# Glycosyl transferase family 1 domain-containing protein and an antibody Fv, one substitution at a time

The target is a glycosyl transferase family 1 domain-containing protein from an Acidobacteriota bacterium.

Target sequence: MKGTPVACRVAYNGVDPMRFSPGQGGDNSEPVILSVGNLHPIKGHELVVRAVAALKDTYSDLRYEIIGMGPEAHRLRALAEKLDIKSRVIFLGCCSRQEVADKMRQCSVFVLPSRYEALGCVYLEAMACGKATIGCHGQGISEIIRHGENGWLIKPESLAELVDGLFHLLGNPSLSERLGREGRRTTAEQFTLHHQAEHWLRIYRECIA

Starting antibody Fv, heavy chain H: and light chain L:, each numbered sequentially: VH: QVQLQESGPGLVAPSQSLSITCTVSGFSLTIYRDNWVRQPPGKGLEWLGMIRGDDEKYYNSALKSRLSISKDNSKSQVFLKMNSLHTDDTARYYCARTDIKQRVYWGQGTTLTVSS VL: DIVLTQSPASLSASVGETVTITCRASGNVHSLPAWYQQKQGKSPQLLVYYNYDLADGVPSRFSGSGSGTQYSLKINSLQPDDFGSYYCQHISGYPYTFGGGTKLEIK

Predicted structure:
């Protein structure tokens, strides 16, 4: 079929901008951290649970909402209990795509500190909802997030950097809203489903040229 | 009213060690960052290091082999220690606390003179 | 480490004028720098944080701007109380660093 190797390209996922869009702020609500993804160790939910524990005395009403299912569920519940934050860590299970979009619009900050992630749609979805989004350096999302400009990047597995990022973003709405607006702009301009289709067409044309 | 007060030895001989205490009052939050900053006479500000409320510590790269920052939460005190003093370490030394809203509370500073 | 180069090192201006102080970073500081004012014989005071946000009690005639490696502090309609030294500060990673300072003097 192909006598010449095809260069590897990262295929960017697209987001549906009609479903994932900013809402009105529910900004009188207590601070909520949101993660969306399978409960697999590589996704880093444990790191977020530990960060919530580190912040529990400053944010008496801080909650961590988790959408997804997986093998980590029992261990994460046990950890939250051990750290005396069981009531703050809310496991929502599987949710419809509309429910995910609603939770993204309602949260204070989206966090998924995955240790290995090529490029996850959930980051683009949270950004499209205008939410400050925390991911990790050296992952697929780090090709899209410019730290401090349209999102926030931490070193993989660094509790200290995650707590530091949450310290900045949960305490300072003007910064988190600025990052959210820039994240929405990034996705609306470059990472919709229409852009995904155009990108695949361009790669295809390059392969047959 | 949040207040920070530095106290230190004032005058120290070269090659000796410095210990400065920052005492904090009127602050009730558990998440904060304490910075140490110095200013040589007639010169600009130099960041020395930070300790967070969770005990993580960060230091000025050029000085880190001589610096140690610690705290005693029961006394609301933060400590700066610096070894192997040189006359170039003569400066006014400040502590400053940043809270979660990015408000910064400065002490008045304490002067260290390193002279034989 | 990020090195911050401020310019000018000193500046003379009259009450009522508008001045701009610049801060160039040796690497991207992600639109997060802070600005401090220090009056003679006093401790530094925060003016601007996260590049754009004014500290409590700071009048709106102060403003920060810039991105990437280039940042500015603008002071509109100088008042007598504005004379002193100004420092930019990098806070987007460790270690933190200060600029060399800009001394603003009355003409």
């Amino acid at each position: 079929m192909k006598g010449t190797p095809v260069a590897c390209r990262v295929a960017y996922n697209g987001v549906d901008p009609m479903r994932f869009s900013p809402g009105q702020g529910g900004d009188n609500s207590e601070p909520v951290i949101l993660s969306v993804g399978n409960l697999h160790p590589i996704k880093g939910h444990e790191l977020v649970v530990r960060a919530v524990a580190a912040l529990k005395d400053t944010y008496s009403d801080l909650r961590y909402e988790i959408i997804g299912m997986g093998p980590e569920a029992h261990r994460l519940r046990a950890l939250a209990e051990k750290l005396d934050i069981k009531s703050r860590v809310i496991f929502l299970g599987c949710c419809s795509r509309q429910e995910v979009a609603d939770k993204m619009r309602q949260c204070s900050v989206f966090v998924l500190p995955s240790r290995y992630e090529a490029l996850g749609c959930v980051y683009l979805e949270a950004m499209a909802c205008g939410k400050a989004t925390i991911g990790c350096h050296g992952q697929g999302i780090s090709e899209i997030i410019r730290h401090g400009e349209n999102g926030w990047l931490i070193k993989p597995e660094s509790l200290a950097e995650l707590v530091d990022g949450l310290f900045h973003l949960l305490g300072n709405p003007s910064l988190s809203e600025r990052l959210g607006r820039e994240g929405r702009r990034t996705t609306a301009e470059q990472f919709t489903l229409h852009h995904q289709a155009e990108h695949w067409l361009r790669i295809y044309r390059e392969c047959i040229a | 009213q949040v207040q920070l007060q530095e106290s230190g030895p004032g005058l120290v001989a070269p090659s000796q060690s410095l210990s400065i205490t920052c005492t904090v009052s009127g602050f009730s939050l558990t998440i904060y960052r304490d910075n140490w900053v110095r200013q040589p006479p007639g010169k600009g500000l130099e960041w020395l290091g930070m300790i967070r409320g969770d005990d993580e510590k960060y230091y000025n790269s050029a000085l880190k082999s001589r610096l140690s920052i610690s705290k005693d939460n029961s006394k609301s005190q933060v400590f700066l220690k610096m070894n192997s003093l040189h006359t170039d370490d003569t400066a006014r030394y400040y502590c400053a606390r940043t809270d979660i809203k990015q408000r910064v509370y400065w002490g008045q500073g304490t002067t260290l003179t390193v002279s034989s | 480490d990020i090195v911050l180069t401020q310019s000018p090192a000193s500046l003379s201006a009259s009450v009522g004028e508008t001045v701009t102080i610049t801060c160039r970073a040796s690497g991207n500081v992600h639109s997060l720098p802070a600005w401090y004012q220090q009056k003679q014989g006093k401790s530094p005071q925060l003016l601007v944080y996260y590049n754009y946000d004014l500290a409590d009690g700071v009048p709106s005639r102060f403003s920060g701007s810039g991105s990437g490696t280039q940042y500015s502090l603008k002071i509109n309609s100088l008042q007598p109380d504005d004379f002193g030294s100004y420092y930019c500060q990098h806070i987007s990673g460790y270690p933190y660093t200060f600029g060399g300072g800009t001394k603003l003097e009355i003409k």

Every structure and every change in binding described here is computed by a model that scores predicted interfaces; none of it is measured.

## Light-chain loops

Let's begin with a double mutant, L:L32→A + L:Y94→R. In the parent, L:L32 sits in CDR-L1 and packs against the target's W152 and L175. L:Y94, in CDR-L3, makes a hydrogen bond to the target's D164. Predicted affinity is much lower for the mutant, so the parent stays as it is. The model no longer places either new side chain reliably. Alanine is much smaller than leucine and probably gives up greasy contact with W152 and L175. Arginine's charge could in principle suit D164, so what it contributes to the loss stays open.

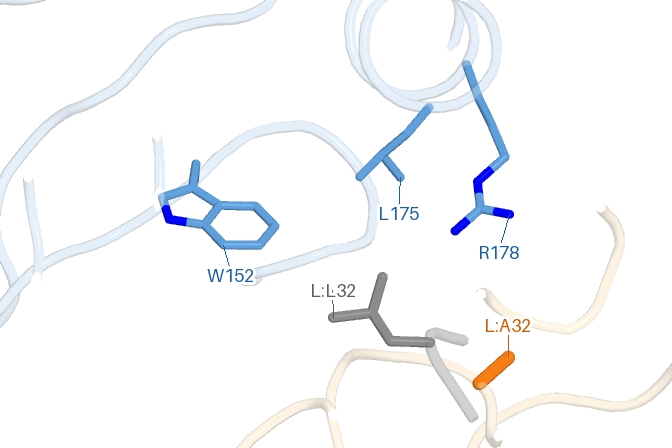
Close-up of L:L32→A laid onto the parent's pose, with the old side chain in gray, the new one in orange and the target's W152, L175 and R178 in blue. Only one of the repeated predictions is pictured each time, with dashes for its possible hydrogen bonds; the discussion ignores those that don't recur across predictions.

Next come L:Y49→E + L:Y52→D. L:Y49 is a framework residue that only grazes the target's N172, while L:Y52, in CDR-L2, packs against the target's R178. This mutant is predicted to bind far more weakly, and it is not carried forward. Neither acidic side chain settles into a trustworthy position. An acid near R178 sounds attractive on charge alone, so the likelier problem is the loss of tyrosine's broad aromatic surface. With two substitutions made together, we can't divide the blame.

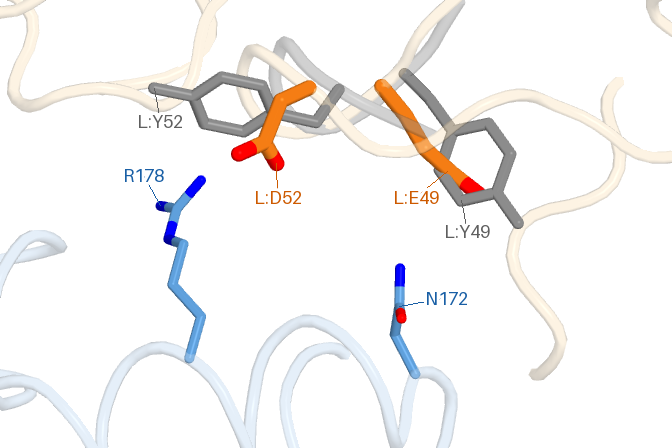
Close-up of L:Y49→E and L:Y52→D with the target's N172 and R178.

## CDR-H1 and CDR-H3

We move to the heavy chain, with H:I31→V + H:R33→F. Both positions are in CDR-H1. H:I31 packs on the target's L55, T58 and F167, and its backbone hydrogen-bonds to T58. H:R33 forms a salt bridge with the target's D164 and also packs on F167. Predicted binding is weaker, though the drop is less severe than in the two mutants before it. The parent remains. The model gives no dependable contacts for either new residue. Phenylalanine could still offer a ring to F167, but it has no charge to pair with D164, which is a plausible cost. Valine is only slightly smaller than isoleucine, and its share is unknown.

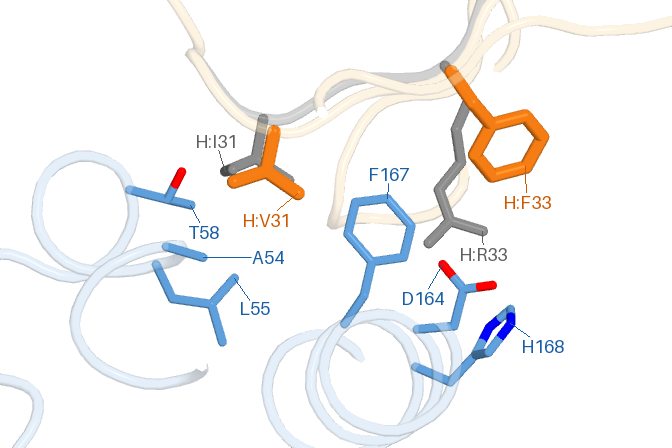
Close-up of H:I31→V and H:R33→F with the target's A54, L55, T58, D164, F167 and H168.

Now a single substitution in CDR-H3, H:I100→K. The parent's isoleucine packs on the target's T58, Y59 and F167, and its backbone hydrogen-bonds to N172. The lysine is predicted to stabilize the complex, and this mutant becomes the new parent. All of those contacts persist, and the lysine side chain adds a hydrogen bond to the backbone of T58. That extra polar contact, made without giving up the packing, may account for the gain. Elsewhere, L:H30 no longer packs on the target's G148, evidently a tolerable loss.

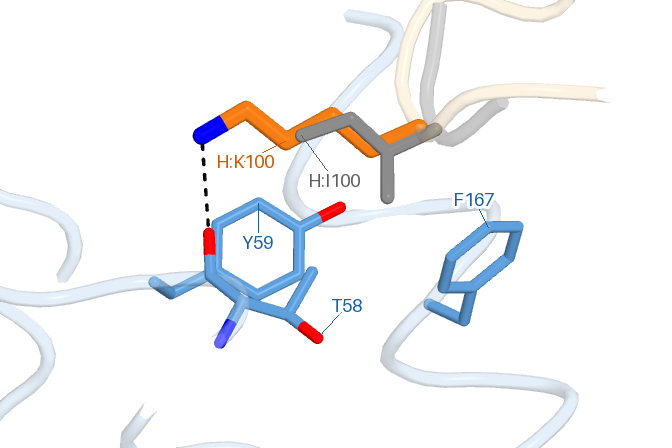
Close-up of H:I100→K with the target's T58, Y59 and F167.

## CDR-H1 to CDR-L2, across the two chains

With H:K100 in place, consider H:R33→Y + L:Y50→W. H:R33 still holds its salt bridge to the target's D164 and packs on F167. L:Y50, in CDR-L2, is a busy residue: it hydrogen-bonds to the target's H168 and N172, packs on H168, N172 and L175, and uses its backbone to hydrogen-bond to R178. The double substitution is predicted to destabilize the complex strongly, and the parent is kept. No confident placement emerges for the tyrosine or the tryptophan. Tyrosine, like phenylalanine before it, brings no positive charge to D164. Tryptophan is also bulkier than the tyrosine it replaces, but the pair doesn't tell us which change hurts more.

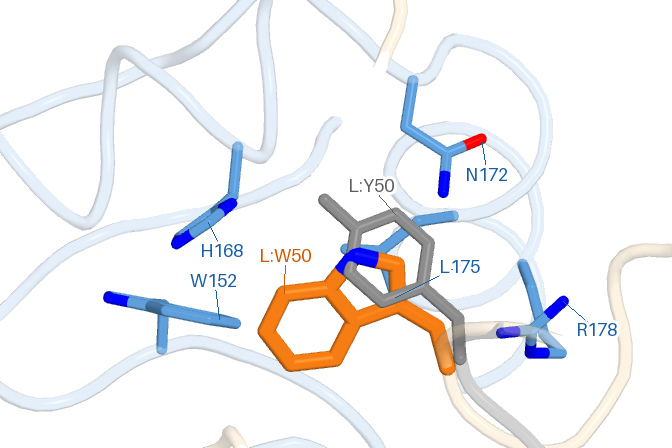
Close-up of L:Y50→W with the target's W152, H168, N172, L175 and R178.

Back to CDR-L1, this time with L:L32→R alone. The parent's leucine rests on the target's W152 and L175. Predicted affinity falls steeply, and the parent is unchanged. The arginine has no reliably modelled contacts. A likely reason is polarity: a charged side chain is a poor replacement for a greasy one beside tryptophan and leucine.

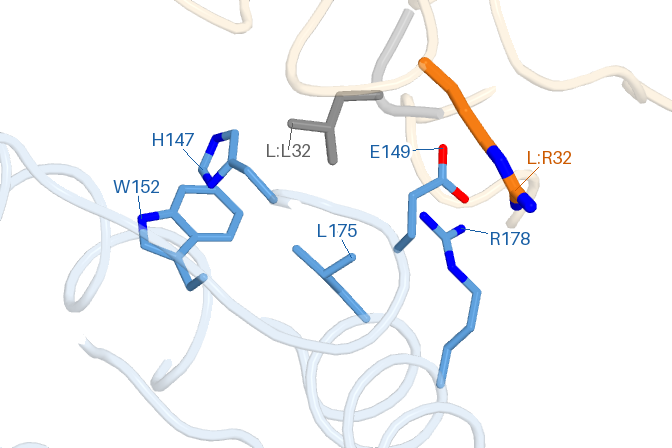
Close-up of L:L32→R laid onto the parent's pose, with the target's H147, E149, W152, L175 and R178.

## CDR-H2 and CDR-L2

In CDR-H2 we have H:R52→Y. The arginine side chain hydrogen-bonds to the backbone of the target's A160. The mutant is predicted to bind much more weakly, so arginine stays. The model can't fix the tyrosine's position with confidence. Tyrosine is shorter than arginine and uncharged, and it may be unable to replace that hydrogen bond.

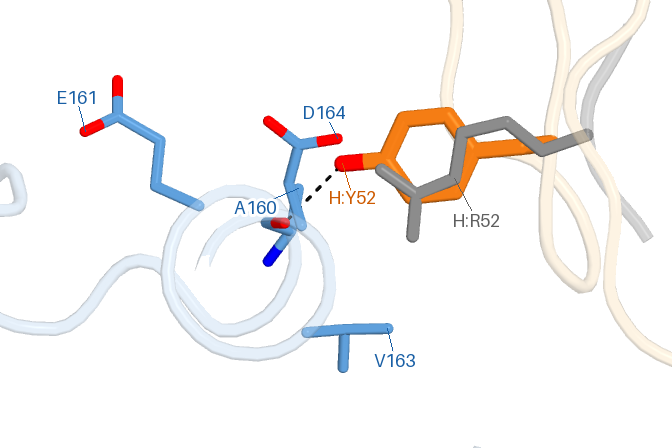
Close-up of H:R52→Y with the target's A160, E161, V163 and D164.

L:Y50 returns, now on its own, as L:Y50→R. The tyrosine's contacts are the ones we met earlier, with the target's H168, N172, L175 and R178. This substitution is expected to reduce affinity sharply, and the parent carries on. Again the new side chain has no dependable pose. Arginine lacks the aromatic ring, and it brings positive charge close to the target's own R178, so repulsion is a reasonable suspicion.

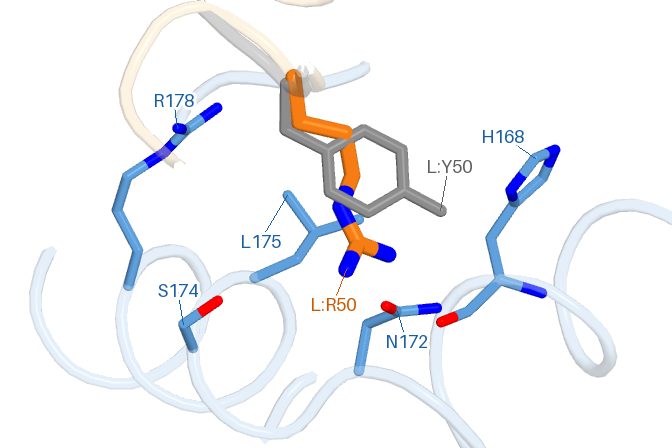
Close-up of L:Y50→R laid onto the parent's pose, with the target's H168, N172, S174, L175 and R178.

## CDR-H1 and CDR-L1

The next mutant combines H:R33→K + L:H30→A. H:R33 makes its salt bridge with the target's D164 and packs on F167. L:H30, in CDR-L1, packs on the target's H147 and hydrogen-bonds to that residue's backbone. The combination is expected to enhance affinity, and both substitutions enter the parent. H:K33 keeps the salt bridge and the packing, and adds a hydrogen bond to H168. L:A30 loses the histidine's hydrogen bond but packs on both H147 and G148. Nearby, H:R52 now forms a salt bridge with D164 and packs on V163, while the backbone of L:S31 gains a hydrogen bond to E149. Retaining positive charge at position 33 probably helps, although the two substitutions are never separated.

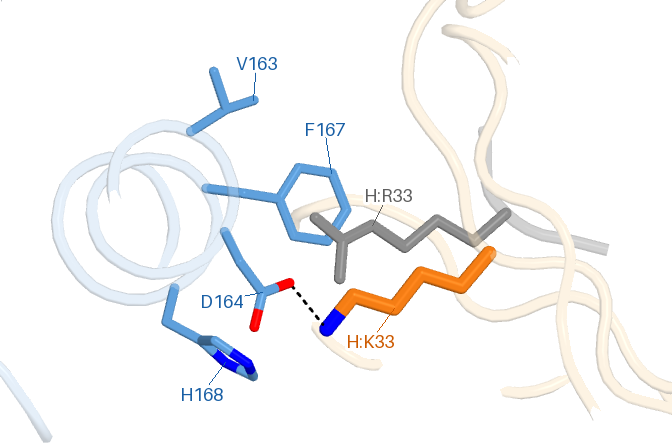
Close-up of H:R33→K with the target's V163, D164, F167 and H168.

Here is another pair, H:L29→Q + L:L32→F. H:L29, in CDR-H1, has no steady contact with the target. L:L32 still packs on W152 and L175. Predicted binding is much weaker, and the parent holds. This time the model does place the phenylalanine, which packs on W152 and L175 and also reaches G148. But L:S31 loses its hydrogen bonds to E149, both backbone and side chain. The larger ring may disturb its neighbor, though H:L29→Q could contribute too.

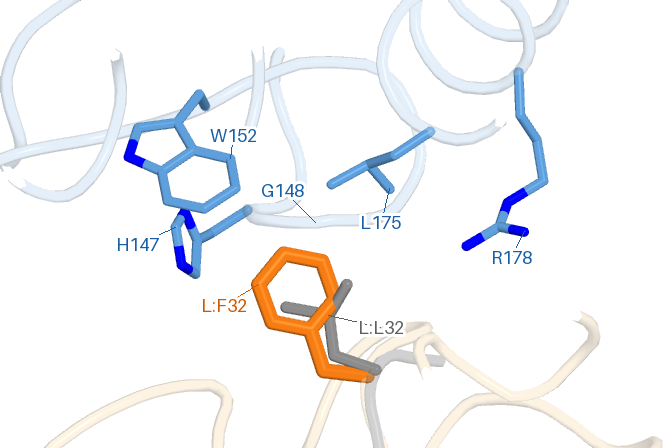
Close-up of L:L32→F, from the mutant that also carries H:L29→Q, with the target's H147, G148, W152, L175 and R178.

## CDR-H3, CDR-L2 and their neighbors

Now H:Q102→N + L:D53→S. H:Q102, in CDR-H3, lightly touches the target's F167, H168 and N172. L:D53, in CDR-L2, hydrogen-bonds to the target's S174. The mutant is predicted to destabilize the complex severely, and neither substitution is kept. Both new side chains lack a confident position. Serine is smaller than aspartate and uncharged, which may weaken the link to S174; the shorter asparagine at H:102 may matter as well.

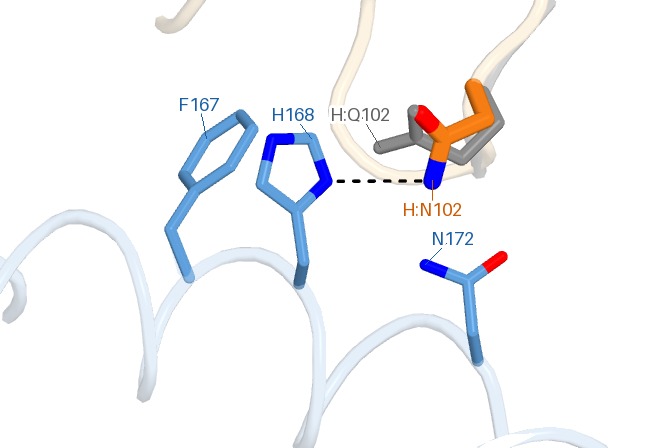
Close-up of H:Q102→N with the target's F167, H168 and N172.

Position L:53 comes up again in H:T30→P + L:D53→N. H:T30, in CDR-H1, makes slight contact with the target's D57 and T58, and L:D53 keeps its hydrogen bond to S174. Predicted affinity is again far lower, and the parent stands. The modelled contacts are unreliable at both sites. Asparagine is close to aspartate in size but lacks its charge, so that charge may be important. Proline's rigidity in the loop is an equally open possibility.

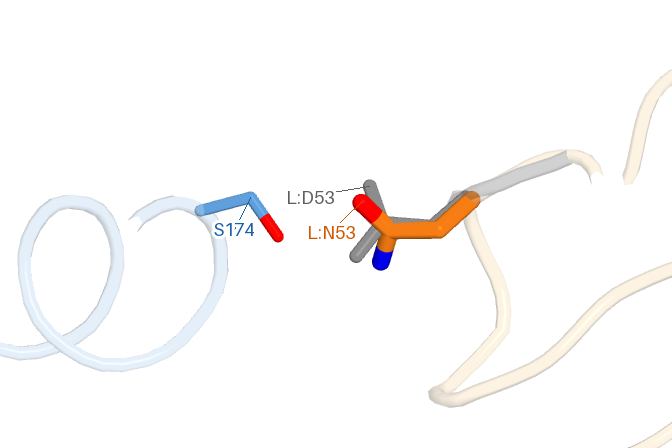
Close-up of L:D53→N laid onto the parent's pose, with the target's S174.

L:L32→F now appears without a partner. The parent's leucine has the same two neighbors, W152 and L175. Alone, the phenylalanine is predicted to bind much more weakly, and leucine is retained. So H:L29→Q isn't needed for a large loss. The model is unsure where the ring goes in this mutant. Phenylalanine is as greasy as leucine, which makes its larger size the likelier difficulty.

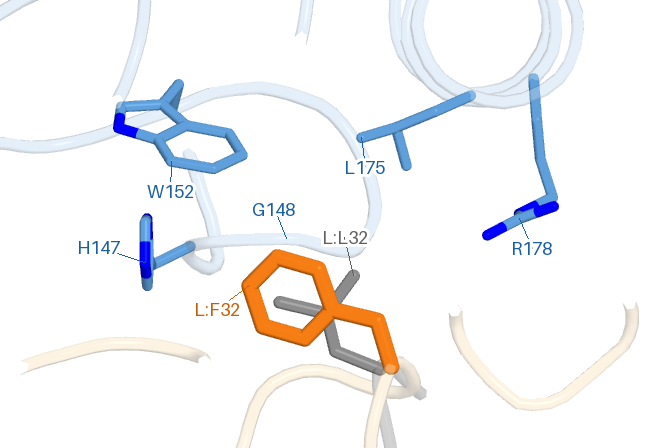
Close-up of L:L32→F as a single substitution, with the target's H147, G148, W152, L175 and R178.

In CDR-H3 we turn to H:D99→A. This aspartate only brushes the target's F167. Even so, the substitution is expected to reduce affinity greatly, and the parent is untouched. The alanine brushes F167 just as lightly, so direct contact doesn't explain the result. The changes are next door: H:K100 loses its packing on Y59 and its backbone hydrogen bond to N172, and H:K101 loses a hydrogen bond to the backbone of G171. Perhaps the aspartate helps hold the loop in shape.

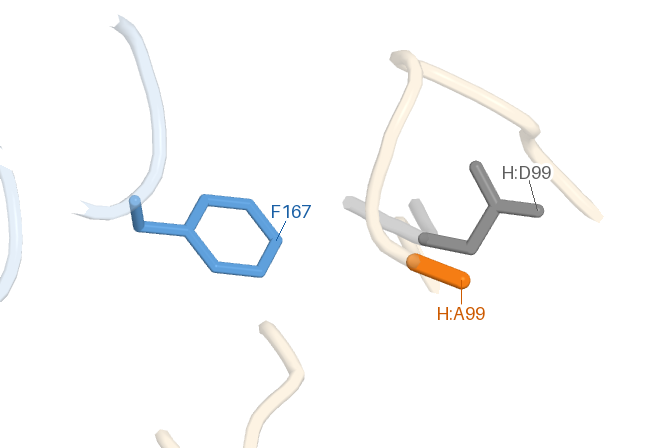
Close-up of H:D99→A with the target's F167.

Consider H:I31→Y + H:K100→V. H:I31 packs on the target's T58 and F167, with a backbone hydrogen bond to T58. H:K100 packs on T58, Y59 and F167, hydrogen-bonds through its side chain to the backbone of T58, and through its own backbone to N172. Predicted binding is stronger, and both substitutions are adopted. H:Y31 keeps its contacts and extends its packing to L55 and V163. H:V100 gives up the lysine's side-chain hydrogen bond but keeps everything else. H:R52 stops packing on V163. The tyrosine's larger aromatic surface is a plausible source of the gain, but the pair doesn't prove it.

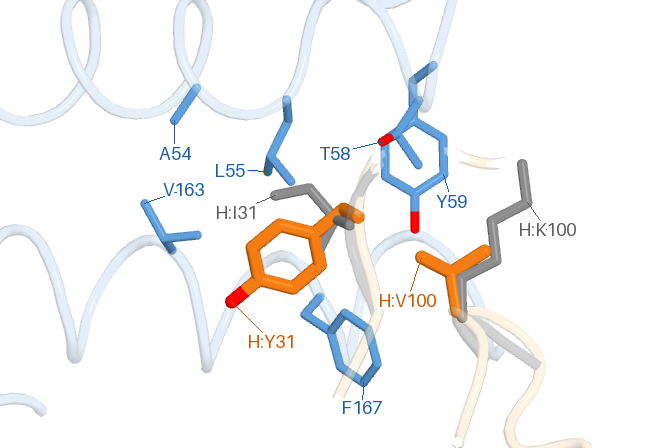
Close-up of H:I31→Y and H:K100→V with the target's A54, L55, T58, Y59, V163 and F167.

This last mutant is the best design overall, and its predicted affinity is much higher than the starting antibody's. It carries H:Y31, H:K33, H:V100 and L:A30.

Final design: VH: QVQLQESGPGLVAPSQSLSITCTVSGFSLTYYKDNWVRQPPGKGLEWLGMIRGDDEKYYNSALKSRLSISKDNSKSQVFLKMNSLHTDDTARYYCARTDVKQRVYWGQGTTLTVSS VL: DIVLTQSPASLSASVGETVTITCRASGNVASLPAWYQQKQGKSPQLLVYYNYDLADGVPSRFSGSGSGTQYSLKINSLQPDDFGSYYCQHISGYPYTFGGGTKLEIK

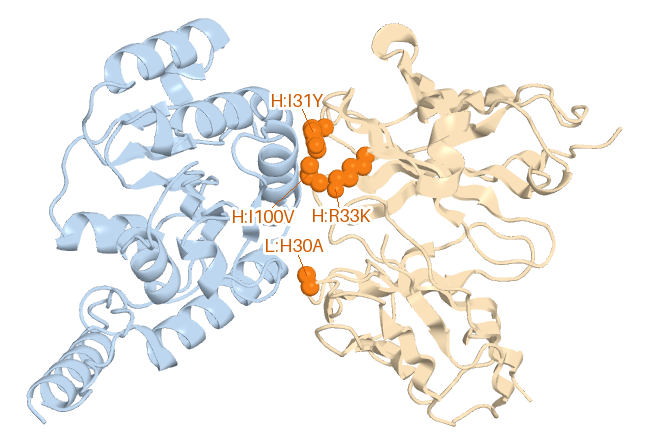
The whole final complex, with the target in pale blue, the binder in pale orange and the side chains that differ from the start as orange spheres.

## What this target wants from a binder

On the light chain, the predictions favor leucine at L:32, against W152 and L175. Arginine and phenylalanine each fail alone, and alanine fails in a pair, so avoid charge and extra bulk, and probably too small a side chain. Keep tyrosine at L:50: arginine alone is strongly disfavored, and tryptophan does badly in a pair. Aspartate at L:53 looks worth keeping beside S174, since serine and asparagine both accompany large losses, though always with a partner. Alanine is acceptable at L:30, at least alongside H:K33.

On the heavy chain, position 33 wants positive charge facing D164. Lysine appears in a favorable pair, while phenylalanine and tyrosine appear in unfavorable ones. Arginine at H:52 should stay, because tyrosine alone costs a great deal. H:31 seems to welcome a large aromatic residue near L55, T58, V163 and F167. H:100 accepts either lysine or valine, provided that packing on T58, Y59 and F167 survives; only lysine's benefit over isoleucine is isolated. Finally, leave H:D99 alone. It hardly touches the target, yet the predictions penalize its loss heavily, a reminder that a residue can matter through its neighbors.